The target is UPF0248 protein H5T46_05130, or possibly one domain of it.

Target sequence: MIKSKNPRDIINEIKWRGLSLEDCEIVYLHRGAPGDRKVVRATEVEKIEGGFMLIGGTMIPFHRILEIRFKGETVFERRRA

Starting nanobody binder, numbered sequentially like the target: QVQLQESGGGLVQPGGSLRLSCAASGSISGIDDIGWYRQVPGKERELVATIDSDGEIVFADSARGRFTISRGNAKNTVYLQMNNLKPEDTAVYYCWSLIERGGLSNTWGQGTQVTVSS

Predicted starting complex, target first:
Amino acid sequence: MIKSKNPRDIINEIKWRGLSLEDCEIVYLHRGAPGDRKVVRATEVEKIEGGFMLIGGTMIPFHRILEIRFKGETVFERRRA
Amino acid sequence: QVQLQESGGGLVQPGGSLRLSCAASGSISGIDDIGWYRQVPGKERELVATIDSDGEIVFADSARGRFTISRGNAKNTVYLQMNNLKPEDTAVYYCWSLIERGGLSNTWGQGTQVTVSS
């Protein structure tokens, strides 16, 4: 379904194809949160720029992304950078 | 509030080296990722290198093999050693930190110019 392999291209593919960002979950490293990670819907991504995504006014680097799910299926998974 | 201060930028010939320093001050207990982004005028900022609180290092492909990042934990300082510099490395280099304190926030330095010119 999703053909792109890296986080930037995956998020852009969803937008470009007109797929629902509400079906896309992004899991990123957040030390101090439960399980050291946070899950957001791709609808919370305000902007993508230069290797980071803007969420709630904060630039979060793509290398912090641990997993991307689309319609419950894992389309990206990072293993020990 | 965390403040970041860069130093070490300048003009260098192709093939040369520079060492950038970034000193963190203020409420530094929440610092997690710290490292370097760069920006060429008219382009978006791009990752150069980061080091996290576990010591994990990430490099952009353009930097791998030529740049080294290190952290002086006792001084809350991060260094970027840049070797074999090329004209395409010309940019404003920003120290950047991801702060984790109940939520995530960024802090950026003012930037330091690196110019590689033959």
């Amino acid at each position: 379904m999703i053909k792109s392999k890296n986080p930037r291209d995956i998020i852009n593919e969803i937008k470009w194809r007109g797929l629902s960002l509400e079906d896309c979950e992004i899991v990123y490293l957040h030390r101090g949160a439960p399980g050291d990670r946070k899950v957001v819907r791709a609808t919370e991504v305000e902007k993508i720029e230069g290797g980071f995504m803007l969420i709630g006014g904060t630039m979060i680097p793509f290398h912090r992304i641990l997993e991307i799910r689309f319609k419950g299926e894992t389309v990206f998974e990072r293993r020990r950078a | 509030q965390v403040q970041l201060q860069e130093s070490g930028g300048g003009l260098v010939q192709p093939g040369g080296s520079l060492r950038l320093s970034c000193a963190a001050s203020g409420s530094i207990s929440g610092i997690d990722d710290i490292g370097w982004y760069r920006q060429v005028p008219g382009k978006e900022r791009e990752l150069v290198a980061t080091i996290d609180s576990d010591g994990e290092i990430v490099f952009a492909d353009s930097a791998r093999g030529r740049f080294t990042i290190s952290r002086g934990n006792a001084k809350n300082t991060v260094y970027l050693q840049m070797n074999n510099l090329k004209p395409e490395d010309t940019a404003v280099y920003y120290c950047w930190s991801l702060i984790e304190r109940g939520g995530l926030s960024n802090t950026w330095g003012q930037g330091t110019q690196v110019t590689v010119s033959s």

All structures here are computed, and every effect on binding is a model's prediction rather than a measurement.

Does S53G/E56R/N106W render the binder less effective at binding the target? Yes, it is predicted to be less effective. In the starting design, S53 and E56 of CDR2 only graze target R31 and R80, while N106 of CDR3 rests against target T58 and M59 and hydrogen-bonds to the M59 backbone. The variant cannot be placed reliably, so its contacts are unknown and no single replacement can be blamed.

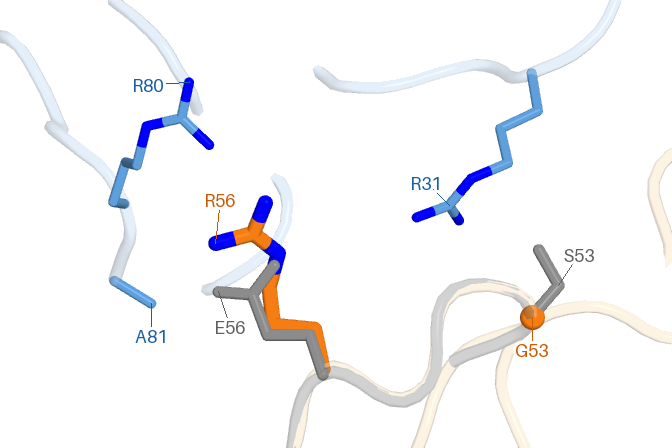
E56R and S53G, overlaid on the earlier pose near target R31, R80 and A81, with old side chains gray, new ones orange and target residues blue. The close-ups each come from a single predicted structure, whose polar contacts are dashed; some don't hold up in repeat predictions, and the text doesn't count them.

Could D52Y cost the binder some of its grip? No, the predicted grip tightens, and this becomes the running best. In CDR2, D52 forms a salt bridge with target R31. Tyrosine gives that up but lies against target L29, H63 and R78, hydrogen-bonding to the last two. Binder D33, L47 and W96 also close in on H63, though a few contacts elsewhere lapse. A large ring with a polar tip seems to suit this mixed surface better than a short acid.

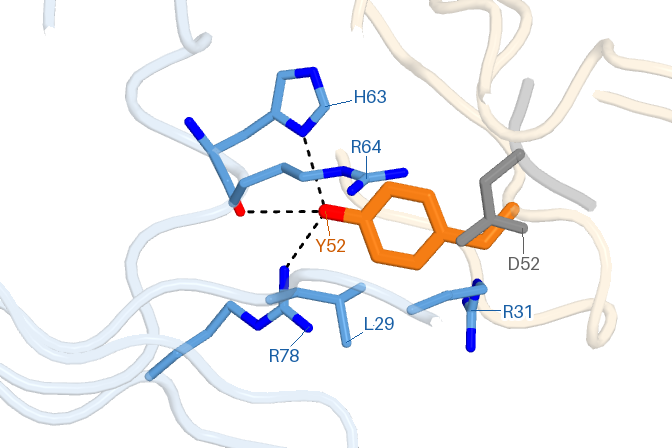
D52Y with target L29, R31, H63, R64 and R78.

Would the D32G/D33Q/Y52L variant bind less well than the running best? Yes, far less well in the prediction. The CDR1 acids form salt bridges, D32 with target R31 and R64, and D33 with R64. Both charges vanish together with the ring at 52, and no dependable pose emerges. Any of these losses could be responsible.

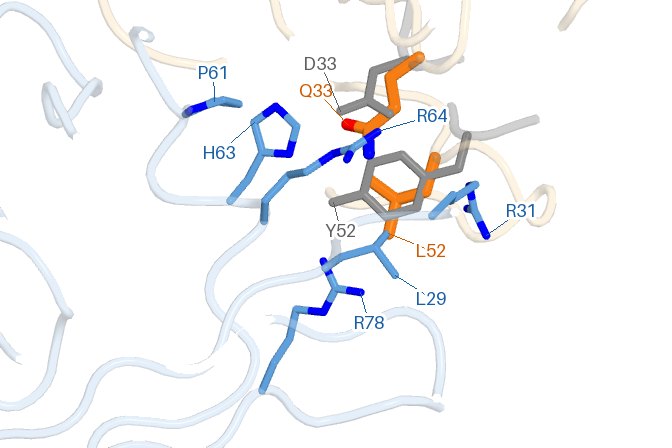
Y52L and D33Q, overlaid on the earlier pose near target L29, R31, H63, R64 and R78.

Should D33G/S53N be considered a downgrade from the running best? Yes, a large predicted downgrade, with no trustworthy pose. Glycine has no side chain to take over D33's contact with target H63 or its salt bridge to R64. Since S53 only brushes target R31, the lost acid is the likelier cause, although this round does not separate the two.

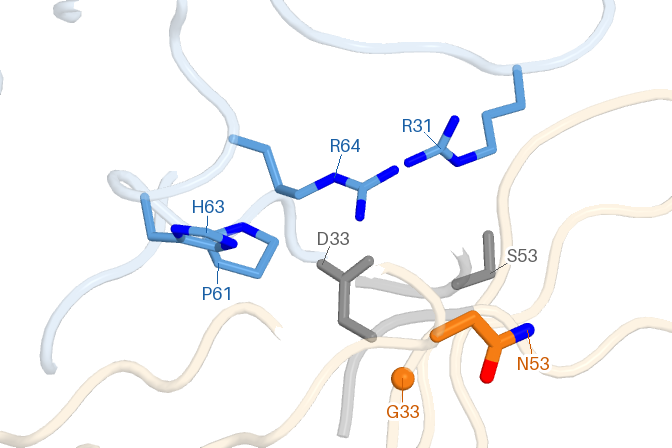
D33G and S53N with target R31, P61, H63 and R64.

Does I99V/E100Y/N106M make the binder less effective? Yes, it is predicted to be far less effective. Within CDR3, I99 has no lasting contact, E100 bonds to the backbone of target R31 and pairs with R64, and N106 bonds to the backbone of target M59. The variant's placement is uncertain. Losing the charge at 100 and the amide at 106 may both matter.

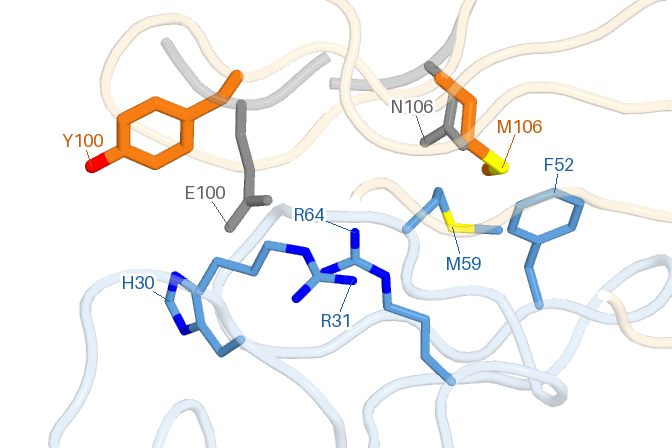
E100Y and N106M, overlaid on the earlier pose near target H30, R31, F52, M59 and R64.

Could D33E/G103R loosen the binder's hold? No, the modelled hold tightens, and both replacements enter the running best. Glutamate keeps the salt bridge to target R64 and adds a hydrogen bond to H63, plausibly through its longer reach. Binder Y52 trades its H63 contacts for R64, and binder L104 regains a backbone hydrogen bond to target T58. Neither G103 nor R103 in CDR3 holds a steady contact here, so the contacts point toward E33, but it is not tested alone.

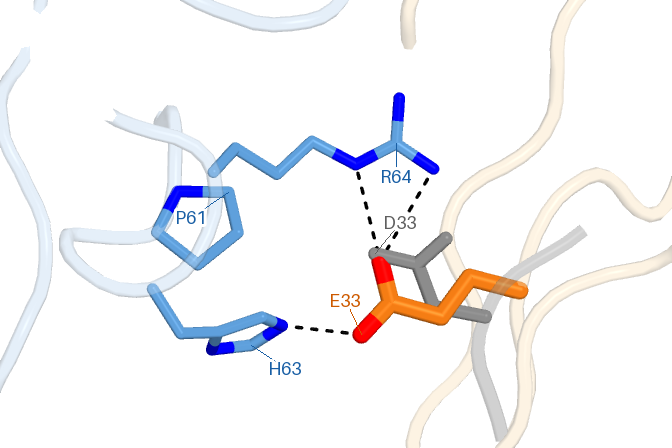
D33E with target P61, H63 and R64.

Would Y52D/E56R/N106E bind less well than the running best? Yes, it is expected to bind far less well, and the model cannot settle on a pose. Reverting 52 removes the ring that sits against target L29 and R64, while the acid at 106 displaces the amide bonded to target M59. Binder E56 only skims target A81, but reversing its charge near a basic surface may also hurt.

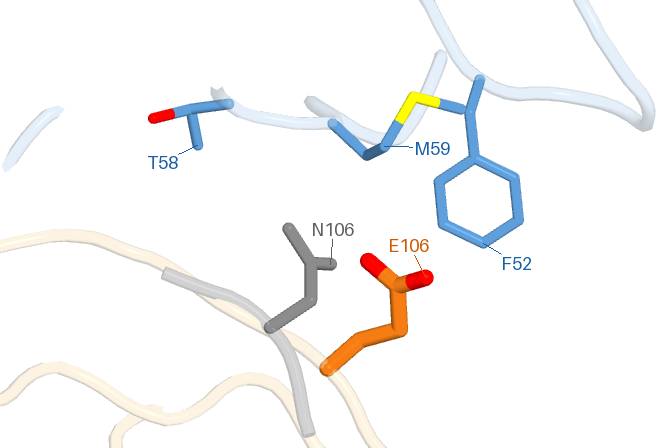
N106E with target F52, T58 and M59.

Is D54N a downgrade? No, it is predicted to be essentially a lateral move, and the running best keeps D54. This CDR2 aspartate forms a salt bridge with target R31, which the neutral asparagine merely grazes. Around target H63, binder V58 gains contact while L47, T50 and W96 lose it. The bridge appears dispensable here, perhaps because binder D32 also pairs with R31.

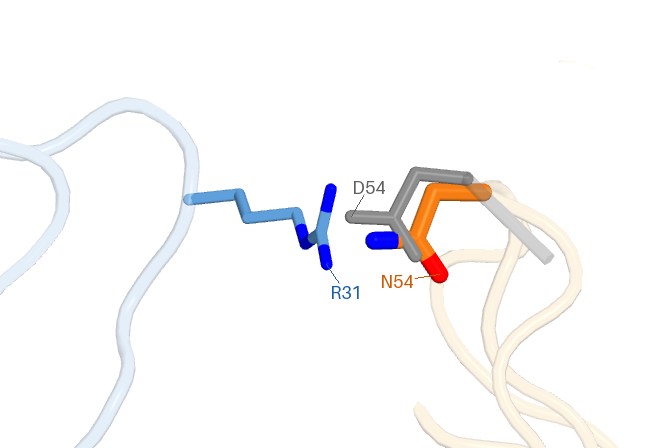
D54N with target R31.

Does D32E/E100Y/N106Q leave the binder less effective? Yes, far less effective by prediction. E32 retains the salt bridges to target R31 and R64, and Y100 leans on R31 as E100 does in the running best. Q106 touches target F52 instead of bonding to the M59 backbone. Binder D54 loses its bridge to R31 and L104 its backbone bond to T58, while Y52 and E56 pick up target R78. The lost backbone bonds may contribute, but the contacts do not fully explain so large a drop.

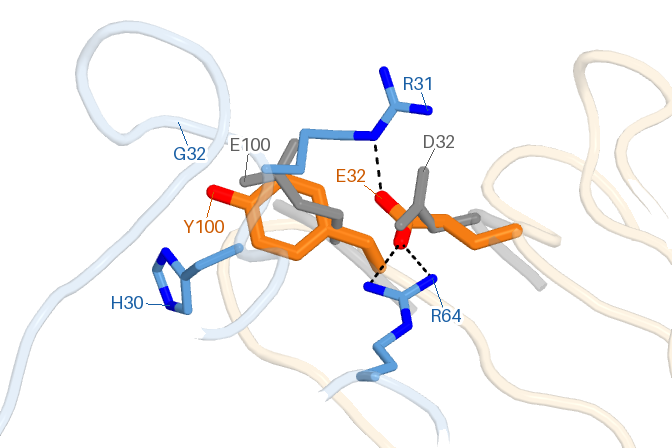
D32E and E100Y with target H30, R31, G32 and R64.

Could E33S/Y52F/V58I cost the binder some grip? Yes, the computed grip loosens greatly, and no reliable pose remains. Serine is uncharged and probably too short to engage target H63 and R64 as E33 does. Phenylalanine keeps the ring at 52 but lacks the hydroxyl, and isoleucine enlarges a CDR2 residue that only brushes H63. Their separate effects are unknown.

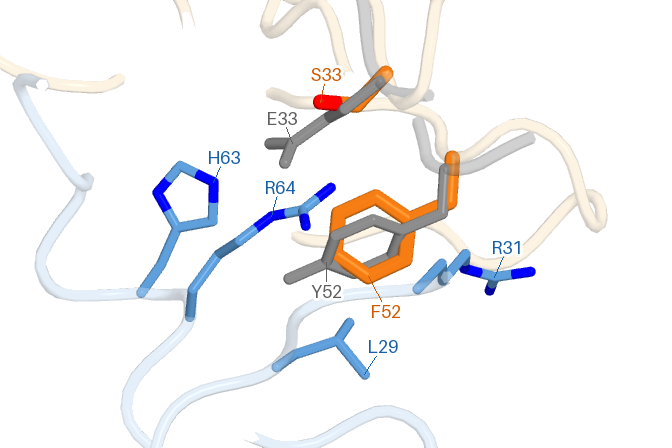
Y52F and E33S, overlaid on the earlier pose near target L29, R31, H63 and R64.

Would S53I/L98S/E100V bind less well than the running best? No, it is predicted to bind better, and all three replacements carry forward. I53 settles against target R31, which serine only grazed. In CDR3, S98 largely gives up leucine's contact with target R64, and V100 meets H30 where glutamate met R31. Binder G102 gains a backbone hydrogen bond to H30 and E56 a salt bridge to target R78, while L104 loses H30 and its backbone bond to T58. Smaller side chains may let CDR3 reseat itself, but the credit belongs to the set.

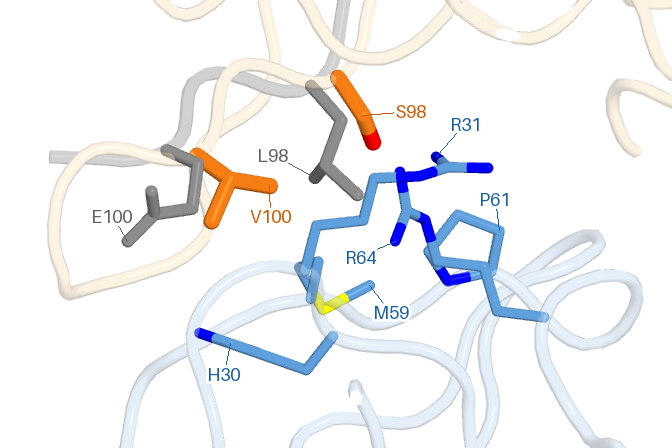
E100V and L98S with target H30, R31, M59, P61 and R64.

Should Y52T count as a downgrade? Yes, a steep one in the prediction, leaving the pose unresolved. Threonine keeps a hydroxyl but probably cannot span target L29 and R64 as tyrosine does. Because this replacement comes alone, it shows how heavily the modelled interface now depends on position 52.

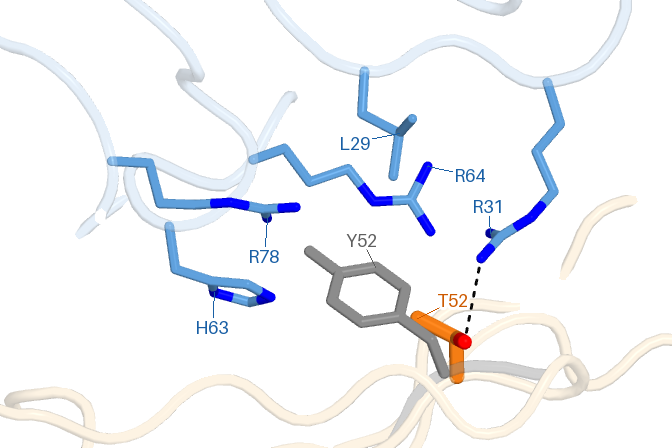
Y52T with target L29, R31, H63, R64 and R78.

Does D54K/N106D render the binder less effective? Yes, it is predicted to be less effective. K54 finds a salt bridge with target D36 but puts a positive charge beside R31, formerly D54's partner. D106 loses the bond to the target M59 backbone and just skims F52. Binder S98 gains a hydrogen bond to target R64, but I53 leaves R31, and V100 and G102 leave H30. Repulsion and the lost backbone bond are both plausible causes.

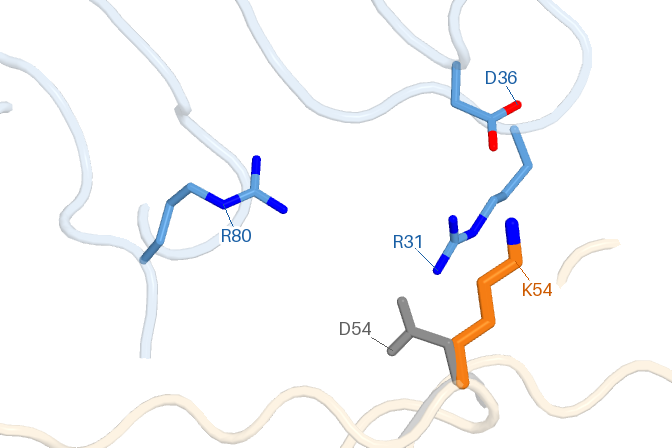
D54K with target R31, D36 and R80.

Could D54N/S98G weaken the grip? Yes, the predicted grip loosens sharply, with no credible pose. Asparagine removes the salt bridge to target R31, and glycine removes a serine only lightly touching target P61 and R64. D54N alone was harmless earlier, which casts suspicion on glycine making CDR3 too flexible. However, the running best has changed since then, so D54 may now matter more.

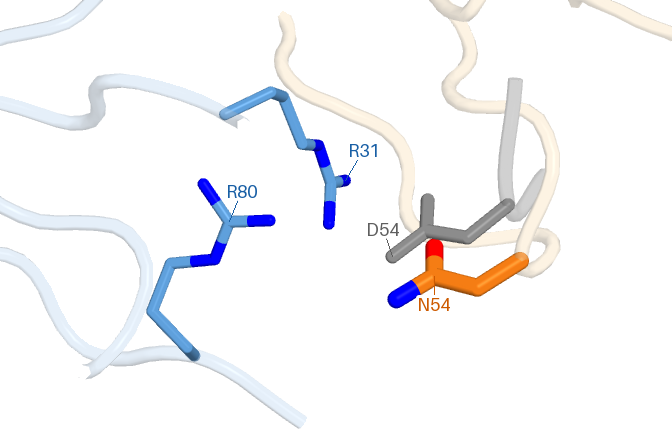
D54N with target R31 and R80.

Would Y52H bind less well than the running best? Yes, far less well according to the model, which finds no secure placement. Histidine is aromatic, but it is smaller and more polar than tyrosine and may cover target L29 and R64 poorly. Aromatic character alone does not seem to suffice.

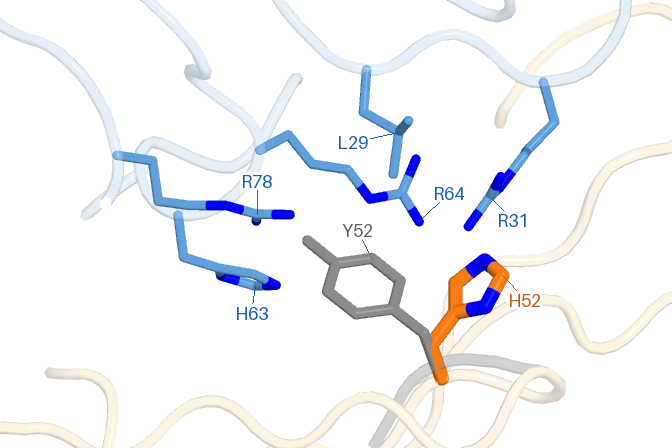
Y52H with target L29, R31, H63, R64 and R78.

Is D32N/L104I/N106Y a downgrade from the running best? Yes, a large predicted downgrade, and the pose is again uncertain. Asparagine cannot keep D32's salt bridges to target R31 and R64. Isoleucine reshapes the CDR3 side chain nestled against target T58, I60 and R64, and tyrosine displaces the amide bonded to the M59 backbone. Any or all could account for the result.

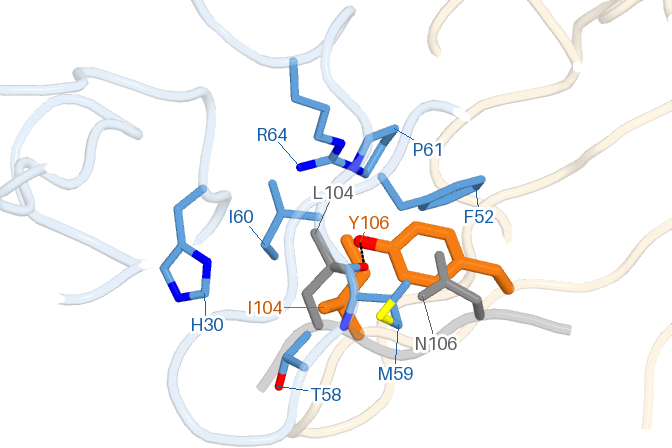
N106Y and L104I with target H30, F52, T58, M59, I60, P61 and R64.

The best design overall carries D33E/D52Y/S53I/L98S/E100V/G103R. It has a confidently modelled interface and is predicted to bind far better than the starting design.

Final sequence: QVQLQESGGGLVQPGGSLRLSCAASGSISGIDEIGWYRQVPGKERELVATIYIDGEIVFADSARGRFTISRGNAKNTVYLQMNNLKPEDTAVYYCWSSIVRGRLSNTWGQGTQVTVSS

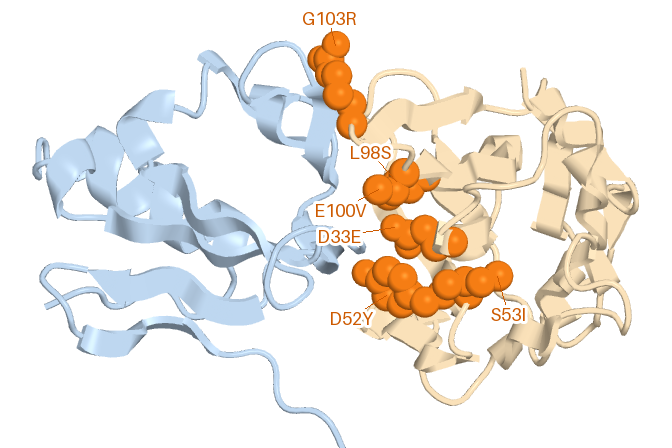
The final complex, with the target pale blue, the binder pale orange and side chains that differ from the start as orange spheres.

Against this target, the predictions favor acids facing R31 and R64, supplied by binder D32 and E33, with E33 also hydrogen-bonding to target H63. Binder D54 and E56 add salt bridges to target R31 and R78, though D54 is expendable in one setting. The clearest preference is tyrosine at binder 52, against target L29 and R64: it improves on aspartate, and neither threonine nor histidine can stand in for it.

The predictions also favor binder I53, S98 and V100 as a group, with the two nonpolar side chains meeting target R31 and H30. Along the target's strands, the best design keeps L104 against T58 and I60, N106 bonded to the M59 backbone, and the aromatics Y37, W96 and W108 against F52. They argue against neutralizing binder 32 or 33, putting positive charges at 54 or 56, or replacing N106. Every such variant fares worse in the model, although each carries other replacements too.